# Mutating a minibinder against a Propionibacteriales effector-binding domain

The target was an effector-binding domain-containing protein from Propionibacteriales, possibly a single domain of the full protein.

Target sequence: MSDTTSPTYAVVRRPARPAVTVTRTVTMATLHEMADAVPPLLDWLTAHGRVPAGPPFLRYLVIDMAADMVVQAGVPVDTPVEGDEHVEPDELPAGDYLTTVHVGPYEGLYGATGALLAYAGRQGLKLDHHPSDAGDVWVSRLEWYETDLLVEPDPARWTTRLEMKLA

Starting minibinder, 73 residues: MSYEERKEIFIKLKSAYKEARKEGKSFGKIDFSEYLSPEDLKDVKELFGGYEPNSILFRLTLLNLYYFYKLKR

Computed backbone of the complex, before any changes:
Amino acid sequence: MSDTTSPTYAVVRRPARPAVTVTRTVTMATLHEMADAVPPLLDWLTAHGRVPAGPPFLRYLVIDMAADMVVQAGVPVDTPVEGDEHVEPDELPAGDYLTTVHVGPYEGLYGATGALLAYAGRQGLKLDHHPSDAGDVWVSRLEWYETDLLVEPDPARWTTRLEMKLA
Amino acid sequence: MSYEERKEIFIKLKSAYKEARKEGKSFGKIDFSEYLSPEDLKDVKELFGGYEPNSILFRLTLLNLYYFYKLKR
């Protein structure tokens, strides 16, 4: 068996998950700005006496690889916050999510996402998205960056959780 | 590059990032050549297959180094 390291795919029911977010329209060339948006969210939480409930995430709301995308950067919290001019209160929708964990460097995320989409197709799973003039609109499509790099500096062992809500 | 060499580079990147933030630089405007020796910058280039400061891949690394540092405080 040549694929003992093959991804494991699962459908997991998730509750509504409160978060603080920032949402921006970006392109592939400026997507990196969304990673930069997370440290200020964490600093905001600290300043308001809150701690994160889990790892940081990116959420892809509208995808068009050749044009504009709408992306959220987010930090989950245990209970809803009251936002301000800097930080949006948000909530990841409850429902069933197709999930996988990518093990390896971030360069592999594009391929891992393709494999997740292909798995959904093979299984007949209906992902919660639809085409539009602005691009492919996704209800909840998430990347969670889980590994503390100072604890695990080998990129081959990093974990990134991918989640896509089912319709 | 060895496990210990990677860890040392990540520690140096985190320290440079923290120093730049104390100086008021925005998270997206940090020029790491101002905070890293030429030798260290060479190691960063080796680790990432080149130095692409505005790549999503590099910026996710910096996010992670900052995020988990703050969680441990």
């Amino acid at each position: 068996m040549s694929d003992t390291t093959s991804p494991t795919y699962a459908v997991v029911r998730r509750p509504a998950r409160p978060a603080v977010t920032v949402t921006r329209t970006v392109t592939m060339a400026t997507l990196h700005e969304m990673a930069d948006a997370v440290p200020p969210l964490l600093d905001w939480l600290t300043a308001h006496g809150r701690v994160p409930a889990g790892p940081p995430f990116l959420r892809y709301l509208v995808i068009d690889m050749a044009a504009d995308m709408v992306v959220q950067a987010g930090v989950p919290v245990d209970t809803p916050v009251e936002g301000d001019e800097h930080v949006e209160p948000d909530e990841l929708p409850a429902g069933d999510y197709l999930t996988t964990v990518h093990v390896g460097p971030y360069e592999g995320l594009y391929g891992a996402t393709g494999a997740l989409l292909a798995y959904a197709g093979r299984q007949g799973l209906k992902l919660d998205h639809h085409p539009s003039d602005a691009g492919d609109v996704w209800v909840s499509r998430l990347e969670w960056y889980e590994t503390d790099l100072l604890v695990e500096p080998d990129p081959a062992r990093w974990t990134t959780r991918l989640e896509m809500k089912l319709a | 590059m060895s496990y210990e060499e990677r860890k040392e580079i990540f520690i140096k990147l985190k320290s440079a990032y923290k120093e730049a933030r104390k100086e008021g630089k925005s998270f997206g405007k940090i020029d790491f050549s101002e905070y890293l020796s030429p030798e260290d910058l060479k190691d960063v280039k080796e680790l990432f297959g080149g130095y692409e400061p505005n790549s999503i891949l590099f910026r996710l690394t910096l996010l992670n180094l900052y995020y988990f540092y703050k969680l441990k405080r």

The site combined a helical face of the target, from Leu31 to Asp43, a hydrophobic patch around Pro56, Tyr106 and Tyr145, and a loop region from Glu146 to Trp158. The binder laid its third helix across this surface and rested its first against the loop. All structures and binding outcomes here were computed, not measured. Every mutation was in the binder, and the starting design served as the first lead.

## Trial 1: positions 54 and 57

Introduced together, aspartate in place of Asn54 and proline in place of Leu57 compromised the predicted affinity. Asn54 had made a backbone hydrogen bond to target His32, and Leu57, early in the third helix, had lain against target Tyr106 and Glu107. The variant had no reliable pose, and neither mutation could be blamed alone.

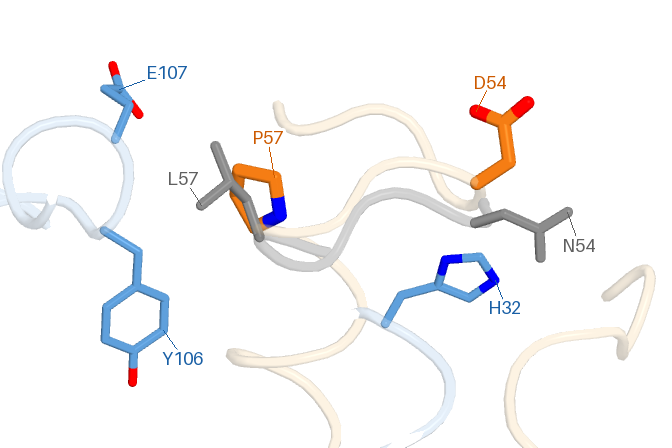
Positions 54 (Asn to Asp) and 57 (Leu to Pro) with target His32, Tyr106 and Glu107, showing old side chains in gray, new in orange and target residues in blue. Only one of the repeated predictions is pictured each time, with dashes for its possible hydrogen bonds; the text follows the consensus of the predictions, so the two can differ.

## Trial 2: position 21

Relative to the current lead, isoleucine in place of Arg21 was predicted to bind worse, and the variant could not be docked with confidence. This first-helix arginine had only grazed target Asp43. Its positive charge may have suited that acidic neighbourhood, but so faint a contact explained little.

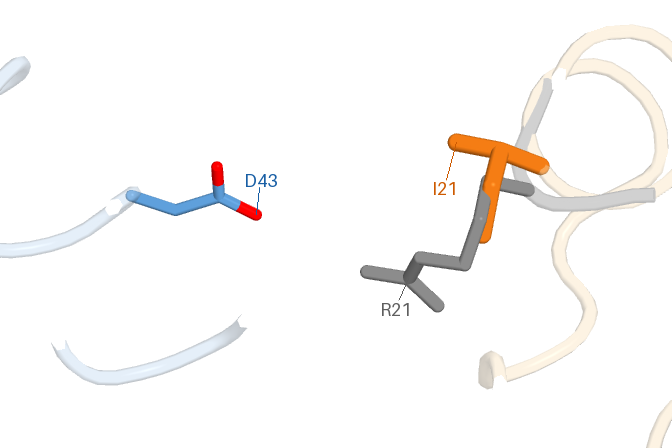
Isoleucine in place of Arg21 near target Asp43, overlaid on the earlier pose.

## Trial 3: positions 61 and 72

The variant with isoleucine in place of Thr61 and tyrosine in place of Lys72 was predicted to have lower affinity. Ile61 kept the contact with target Leu149 and added Trp158, but Tyr72 gave up the lysine's salt bridge to target Asp148 and found no stable partner. Binder Tyr3 and Lys7 also left target Pro153. These losses may have outweighed the extra packing.

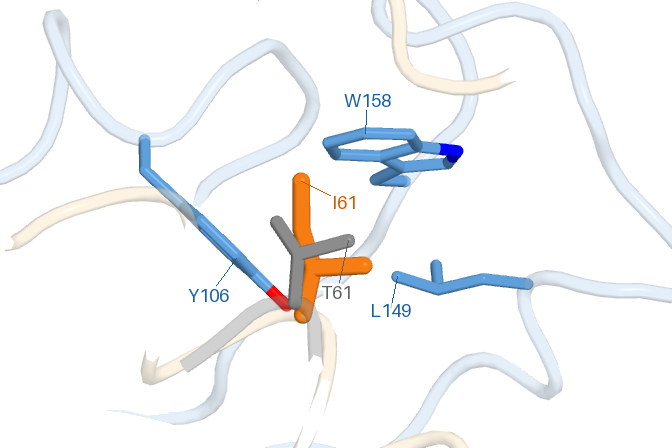
Isoleucine in place of Thr61 with target Tyr106, Leu149 and Trp158.

## Trial 4: positions 2, 63 and 68

Given threonine in place of Ser2, methionine in place of Leu63 and proline in place of Phe68, the binder was expected to bind better, and this became the current lead. Position 2 made no lasting contact either way. Met63 held on to target Ala35 and Val38 and exchanged Pro39 and Pro56 for Tyr145. Pro68 kept only Asp148 of the target's Glu146–Asp148 stretch, and binder Lys72 lost its salt bridge. The flexible methionine may have fitted the hydrophobic patch better, though it was never tested alone.

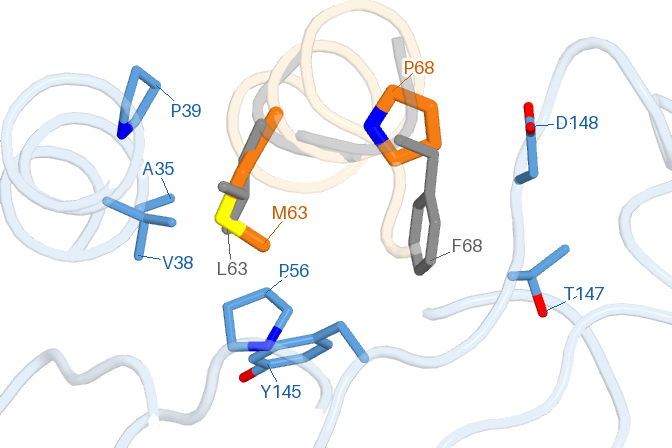
Positions 63 (Leu to Met) and 68 (Phe to Pro) with target Ala35, Val38, Tyr145 and Asp148.

## Trial 5: positions 7, 55 and 68

With glutamine in place of Lys7, lysine in place of Ser55 and glycine in place of Pro68, the computed affinity fell sharply. Gln7 stayed on target Pro153 and added a hydrogen bond to the Leu150 backbone, while position 55 still just brushed target His32. Gly68 nearly lost touch with target Asp148. Glycine may have loosened the helix, since the contact changes looked too small for such a drop.

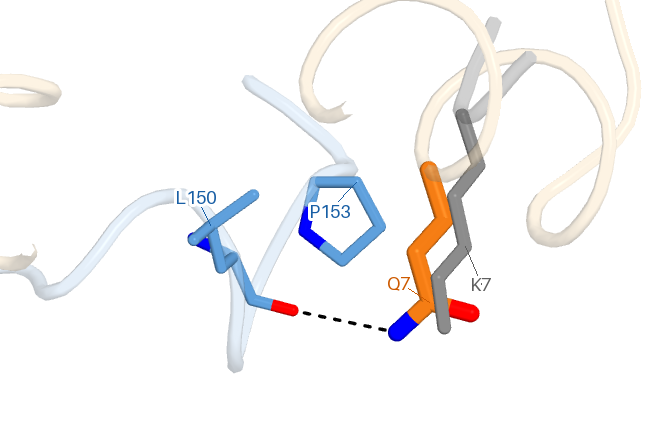
Glutamine in place of Lys7 with target Leu150 and Pro153.

## Trial 6: positions 6, 65 and 69

In the model, tyrosine in place of Arg6, phenylalanine in place of Leu65 and glutamine in place of Tyr69 weakened binding greatly, leaving no credible pose. On the target, Arg6 had rested against Pro153 and Pro155, Leu65 against Leu149 and Leu150, and Tyr69 against Gly54 and Pro55. Three packing sites changed at once, so the cause stayed open.

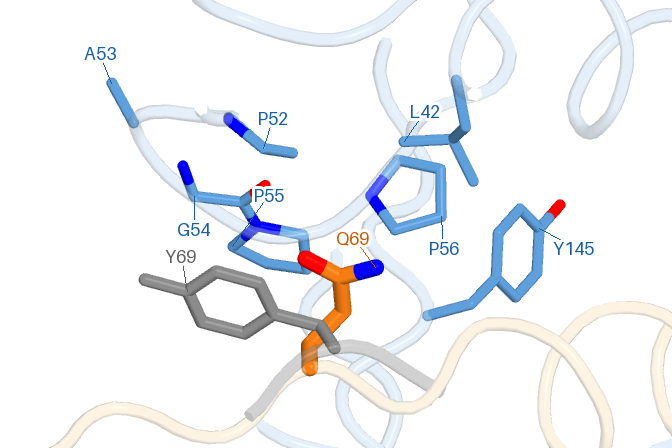
Glutamine in place of Tyr69 with target Leu42, Gly54, Pro55 and Pro56.

## Trial 7: positions 3, 27, 59 and 67

Glutamate in place of Tyr3, alanine in place of Phe27, asparagine in place of Arg59 and aspartate in place of Tyr67 severely compromised the predicted affinity. The three aromatic rings had covered target Pro153, Pro39 and Leu42 respectively, and Arg59 had paired with target Asp36. No dependable pose emerged. Stripping the rings and adding negative charge against an acidic target plausibly both hurt.

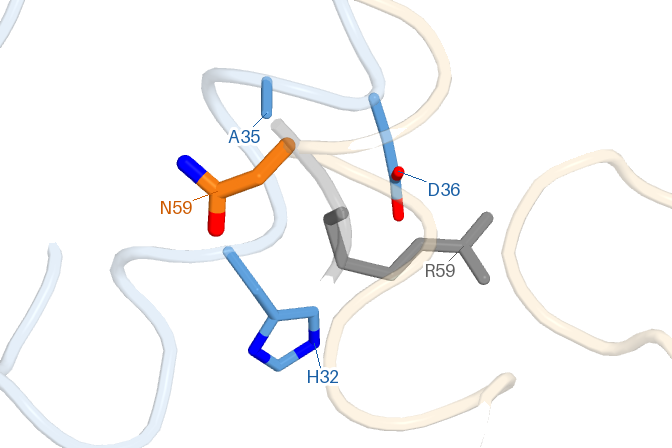
Asparagine in place of Arg59 with target His32, Ala35 and Asp36, overlaid on the earlier pose.

## Trial 8: position 10

Compared with the current lead, leucine in place of Phe10 was predicted to bind better, and it was carried forward. The smaller side chain kept target Leu149 and Pro153 but no longer reached Trp158. Binder Arg6 shifted from target Pro155 to Asp154, binder Leu47 picked up Pro155, and binder Ile11 took over from Lys14 on target Leu150. Less bulk may have let the first helix settle more comfortably against the loop.

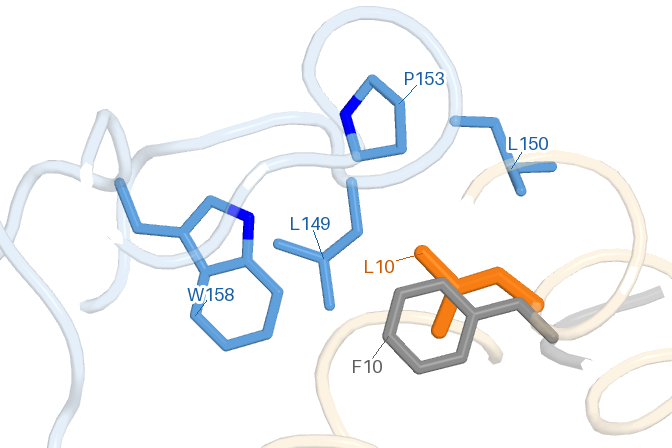
Leucine in place of Phe10 with target Leu149, Leu150, Pro153 and Trp158.

## Trial 9: positions 3, 65 and 73

The variant carrying histidine in place of Tyr3, tyrosine in place of Leu65 and lysine in place of Arg73 was predicted to have far lower affinity, and its placement was uncertain. Tyr3 had lain on target Pro153, and Arg73 had scarcely reached target Thr159. As in trial 6, a ring at 65 may have been a poor fit against target Leu149 and Leu150, but other mutations accompanied it both times.

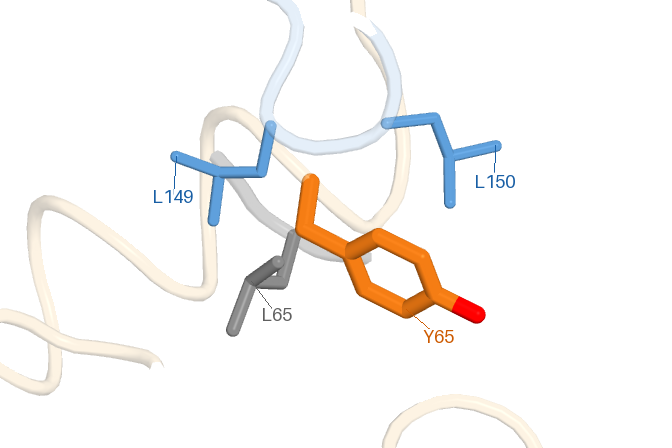
Tyrosine in place of Leu65 with target Leu149 and Leu150.

## Trial 10: position 72

Given arginine in place of Lys72, the binder was expected to bind about as well as before, so the current lead stood. Neither side chain held a steady contact here, and the charge was conserved. Binder Tyr69 slipped off target Gly54 and Pro55 at no evident cost.

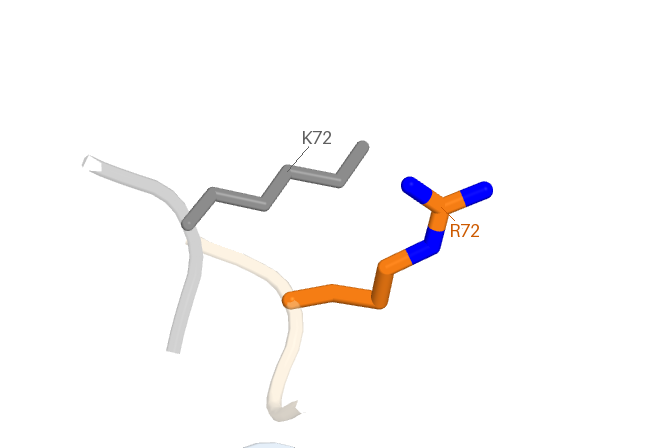
Arginine in place of Lys72, with the old binder overlaid on the new pose and no target residue near enough to draw.

## Trial 11: positions 64, 65 and 67

With aspartate in place of Asn64, serine in place of Leu65 and leucine in place of Tyr67, the computed affinity dropped steeply and no trustworthy pose remained. Asn64 had hydrogen-bonded to target Tyr106 and the Thr147 backbone, and aspartate lacks its amide donor. Serine offered little to target Leu149 and Leu150. Tyr67 had filled a pocket of target Val38, Leu42, Pro52, Pro55, Pro56 and Val75 while bonding to the Gly54 backbone, a bond leucine's side chain cannot make. Any of these could have mattered.

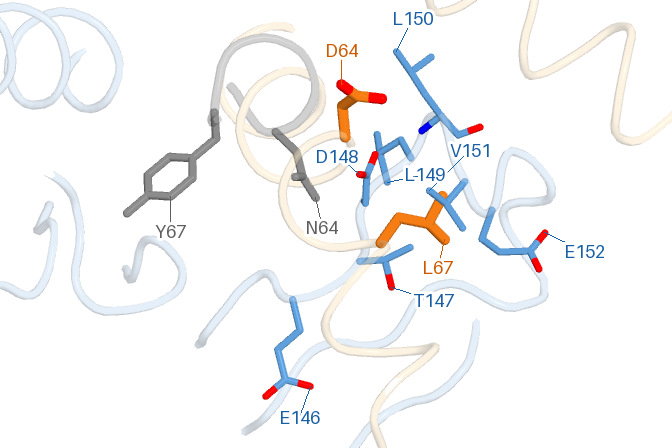
Positions 64 (Asn to Asp) and 67 (Tyr to Leu) with target Glu146 to Glu152, overlaid on the earlier pose.

## Trial 12: positions 51 and 68

In the model, leucine in place of Tyr51 with phenylalanine in place of Pro68 weakened binding. Position 51, in a loop, had no persistent contact before or after. Pro68 had by now rested on target Leu42, whereas the restored phenylalanine returned to Glu146, Thr147 and Asp148. Binder Ile11 and Tyr69 lost contacts while Lys14, Thr61 and Lys70 gained some, so the contacts gave no clear explanation.

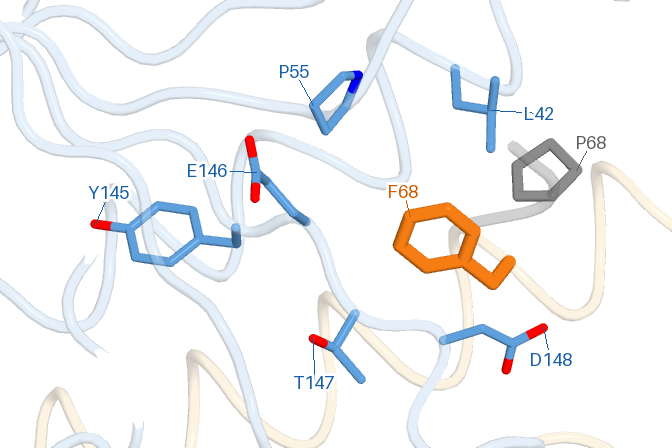
Phenylalanine in place of Pro68 with target Leu42 and Glu146 to Asp148.

## Trial 13: positions 51, 57, 59 and 68

Introduced together, leucine in place of Tyr51, proline in place of Leu57, alanine in place of Arg59 and phenylalanine in place of Pro68 improved the predicted affinity, and all four entered the current lead. Leu51 remained off the interface. Pro57 kept target Tyr106 and Glu107, and Phe68 spanned target Pro55, Pro56 and Glu146 to Asp148. Ala59 still touched target His32 but surrendered the salt bridge to Asp36, which binder Tyr17 and Arg21 now engaged.

Only positions 57 and 59 distinguished this variant from trial 12, so one or both made the difference. Removing the long arginine may have let the first helix approach, and proline is often tolerated in a helix's first turn. Its presence in trial 1 as well suggested that context mattered.

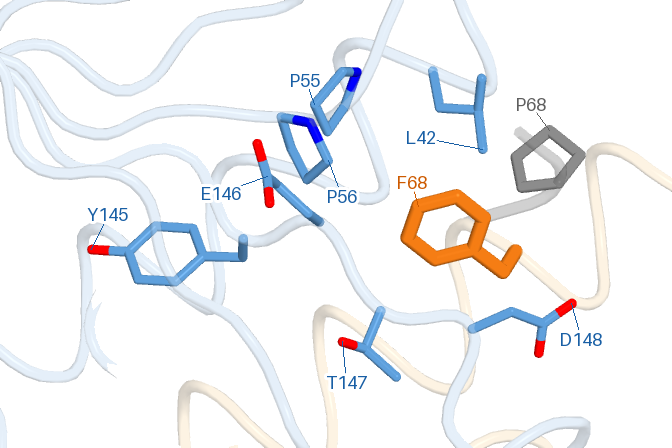
Phenylalanine in place of Pro68 with target Pro55, Pro56 and Glu146 to Asp148.

## Trial 14: positions 10, 14, 48 and 70

Relative to the current lead, glutamate in place of Leu10, arginine in place of Lys14, proline in place of Phe48 and leucine in place of Lys70 were predicted to bind far worse. Arg14 gained target Leu150, and Pro48 touched target Pro155 as well as Trp158. However, Glu10 set a charge against nonpolar target Leu149 and Pro153, and Leu70 forfeited a salt bridge to target Asp43. Those were likely costs, as was a proline in the second helix.

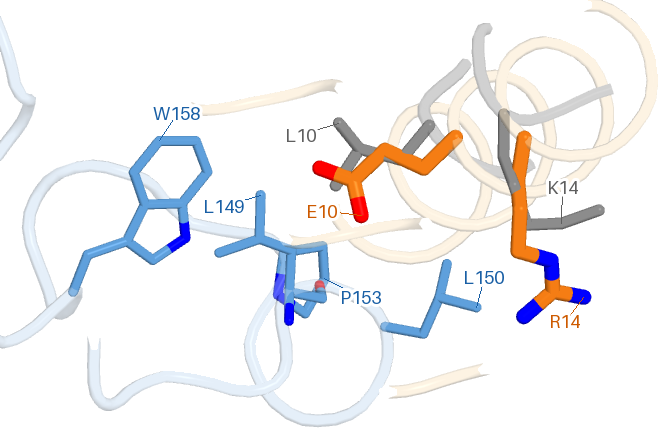
Positions 10 (Leu to Glu) and 14 (Lys to Arg) with target Leu149, Leu150, Pro153 and Trp158.

## Trial 15: positions 6, 17, 21 and 60

The variant with leucine in place of Arg6, phenylalanine in place of Tyr17, histidine in place of Arg21 and aspartate in place of Leu60 was predicted to have much lower affinity, with no convincing pose. Arg6 had lain along target Pro153 and Asp154. The mutations removed the hydroxyl and the guanidinium that had held target Asp36, and put a carboxylate where Leu60 had nestled against target Tyr106 and Tyr145. Burying that charge would probably be costly, though its share was not isolated.

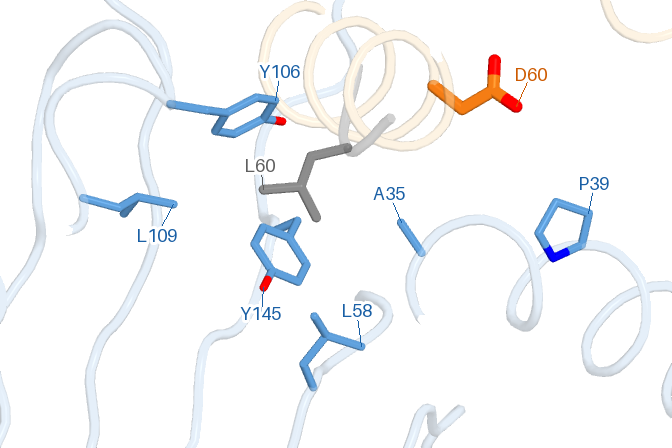
Aspartate in place of Leu60 with target Ala35, Tyr106 and Tyr145, overlaid on the earlier pose.

## Trial 16: positions 56 and 61

Given threonine in place of Ile56 and isoleucine in place of Thr61, the binder was expected to bind better, and the pair joined the current lead. Thr56 preserved the packing on target Leu31 and His32 and added a hydrogen bond to the His32 backbone. Ile61 pressed against target Tyr106, Leu149 and Trp158, which threonine had only skimmed. Both changes suited their surroundings, but neither was tested alone, and Ile61 had not been enough in trial 3.

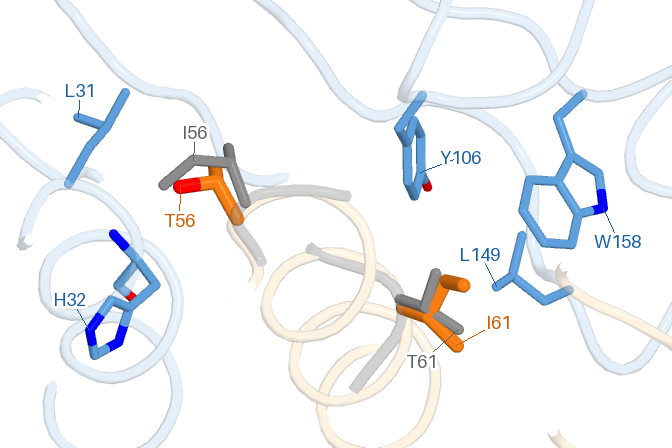
Positions 56 (Ile to Thr) and 61 (Thr to Ile) with target Leu31, His32, Tyr106, Leu149 and Trp158.

## Trial 17: positions 6 and 72

With lysine in place of Arg6 and arginine in place of Lys72, the computed affinity hardly moved, and neither was kept. Lys6 stayed on target Pro153 and formed a salt bridge with Asp154. Arg72 retained the bridge to target Asp148 that Lys72 had regained, and also touched Leu150. Either basic residue seemed to serve at these positions.

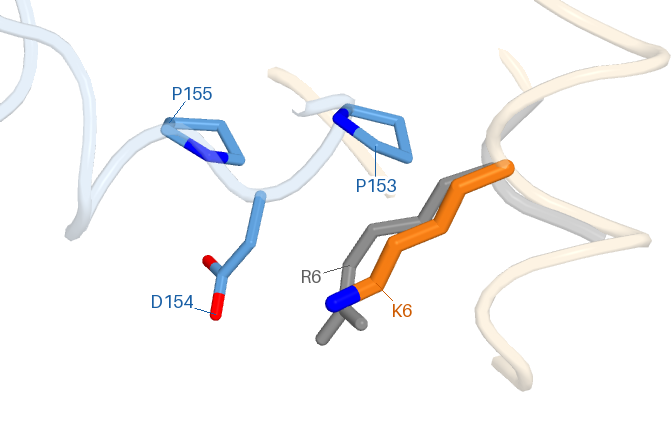
Lysine in place of Arg6 with target Pro153, Asp154 and Pro155.

## The final design

The best design was that of trial 16, with a confidently modelled interface and far better predicted binding than the start. Its new residues were Thr2, Leu10, Leu51, Thr56, Pro57, Ala59, Ile61 and Met63, while position 68 had returned to phenylalanine.

Final sequence: MTYEERKEILIKLKSAYKEARKEGKSFGKIDFSEYLSPEDLKDVKELFGGLEPNSTPFALILMNLYYFYKLKR

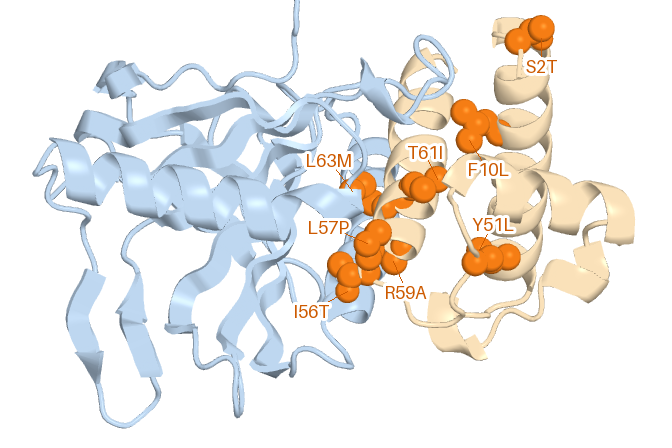
The final complex, with the target pale blue, the binder pale orange and side chains that differ from the start as orange spheres.

## What the predictions favored

The binder's third helix carried the interface. The predictions favored nonpolar side chains at its centre: Leu60, Ile61 and Met63 against the surface formed by target Ala35, Val38, Tyr106, Tyr145 and Trp158, and Leu65 against target Leu149 and Leu150. Binder Tyr67 filled the target's proline-rich pocket, with Tyr66 and Phe68 packed on either side, while Asn64 and Thr56 bonded to the target backbone. On the first helix, leucine was preferred to phenylalanine at position 10, the only gain traced to a single mutation.

Around the rim, the favored design met the target's acids with donors and positive charges: Tyr17 and Arg21 at Asp36, Tyr66 and Lys70 at Asp43, and lysine or arginine at 72 near Asp148. Alanine sufficed at binder position 59, with Asp36 engaged from the first helix.

The predictions argued against isoleucine at binder position 21. They also disfavored acids at 10, 60, 64 or 67, rings or serine at 65, and glycine at 68, although these appeared only alongside other mutations.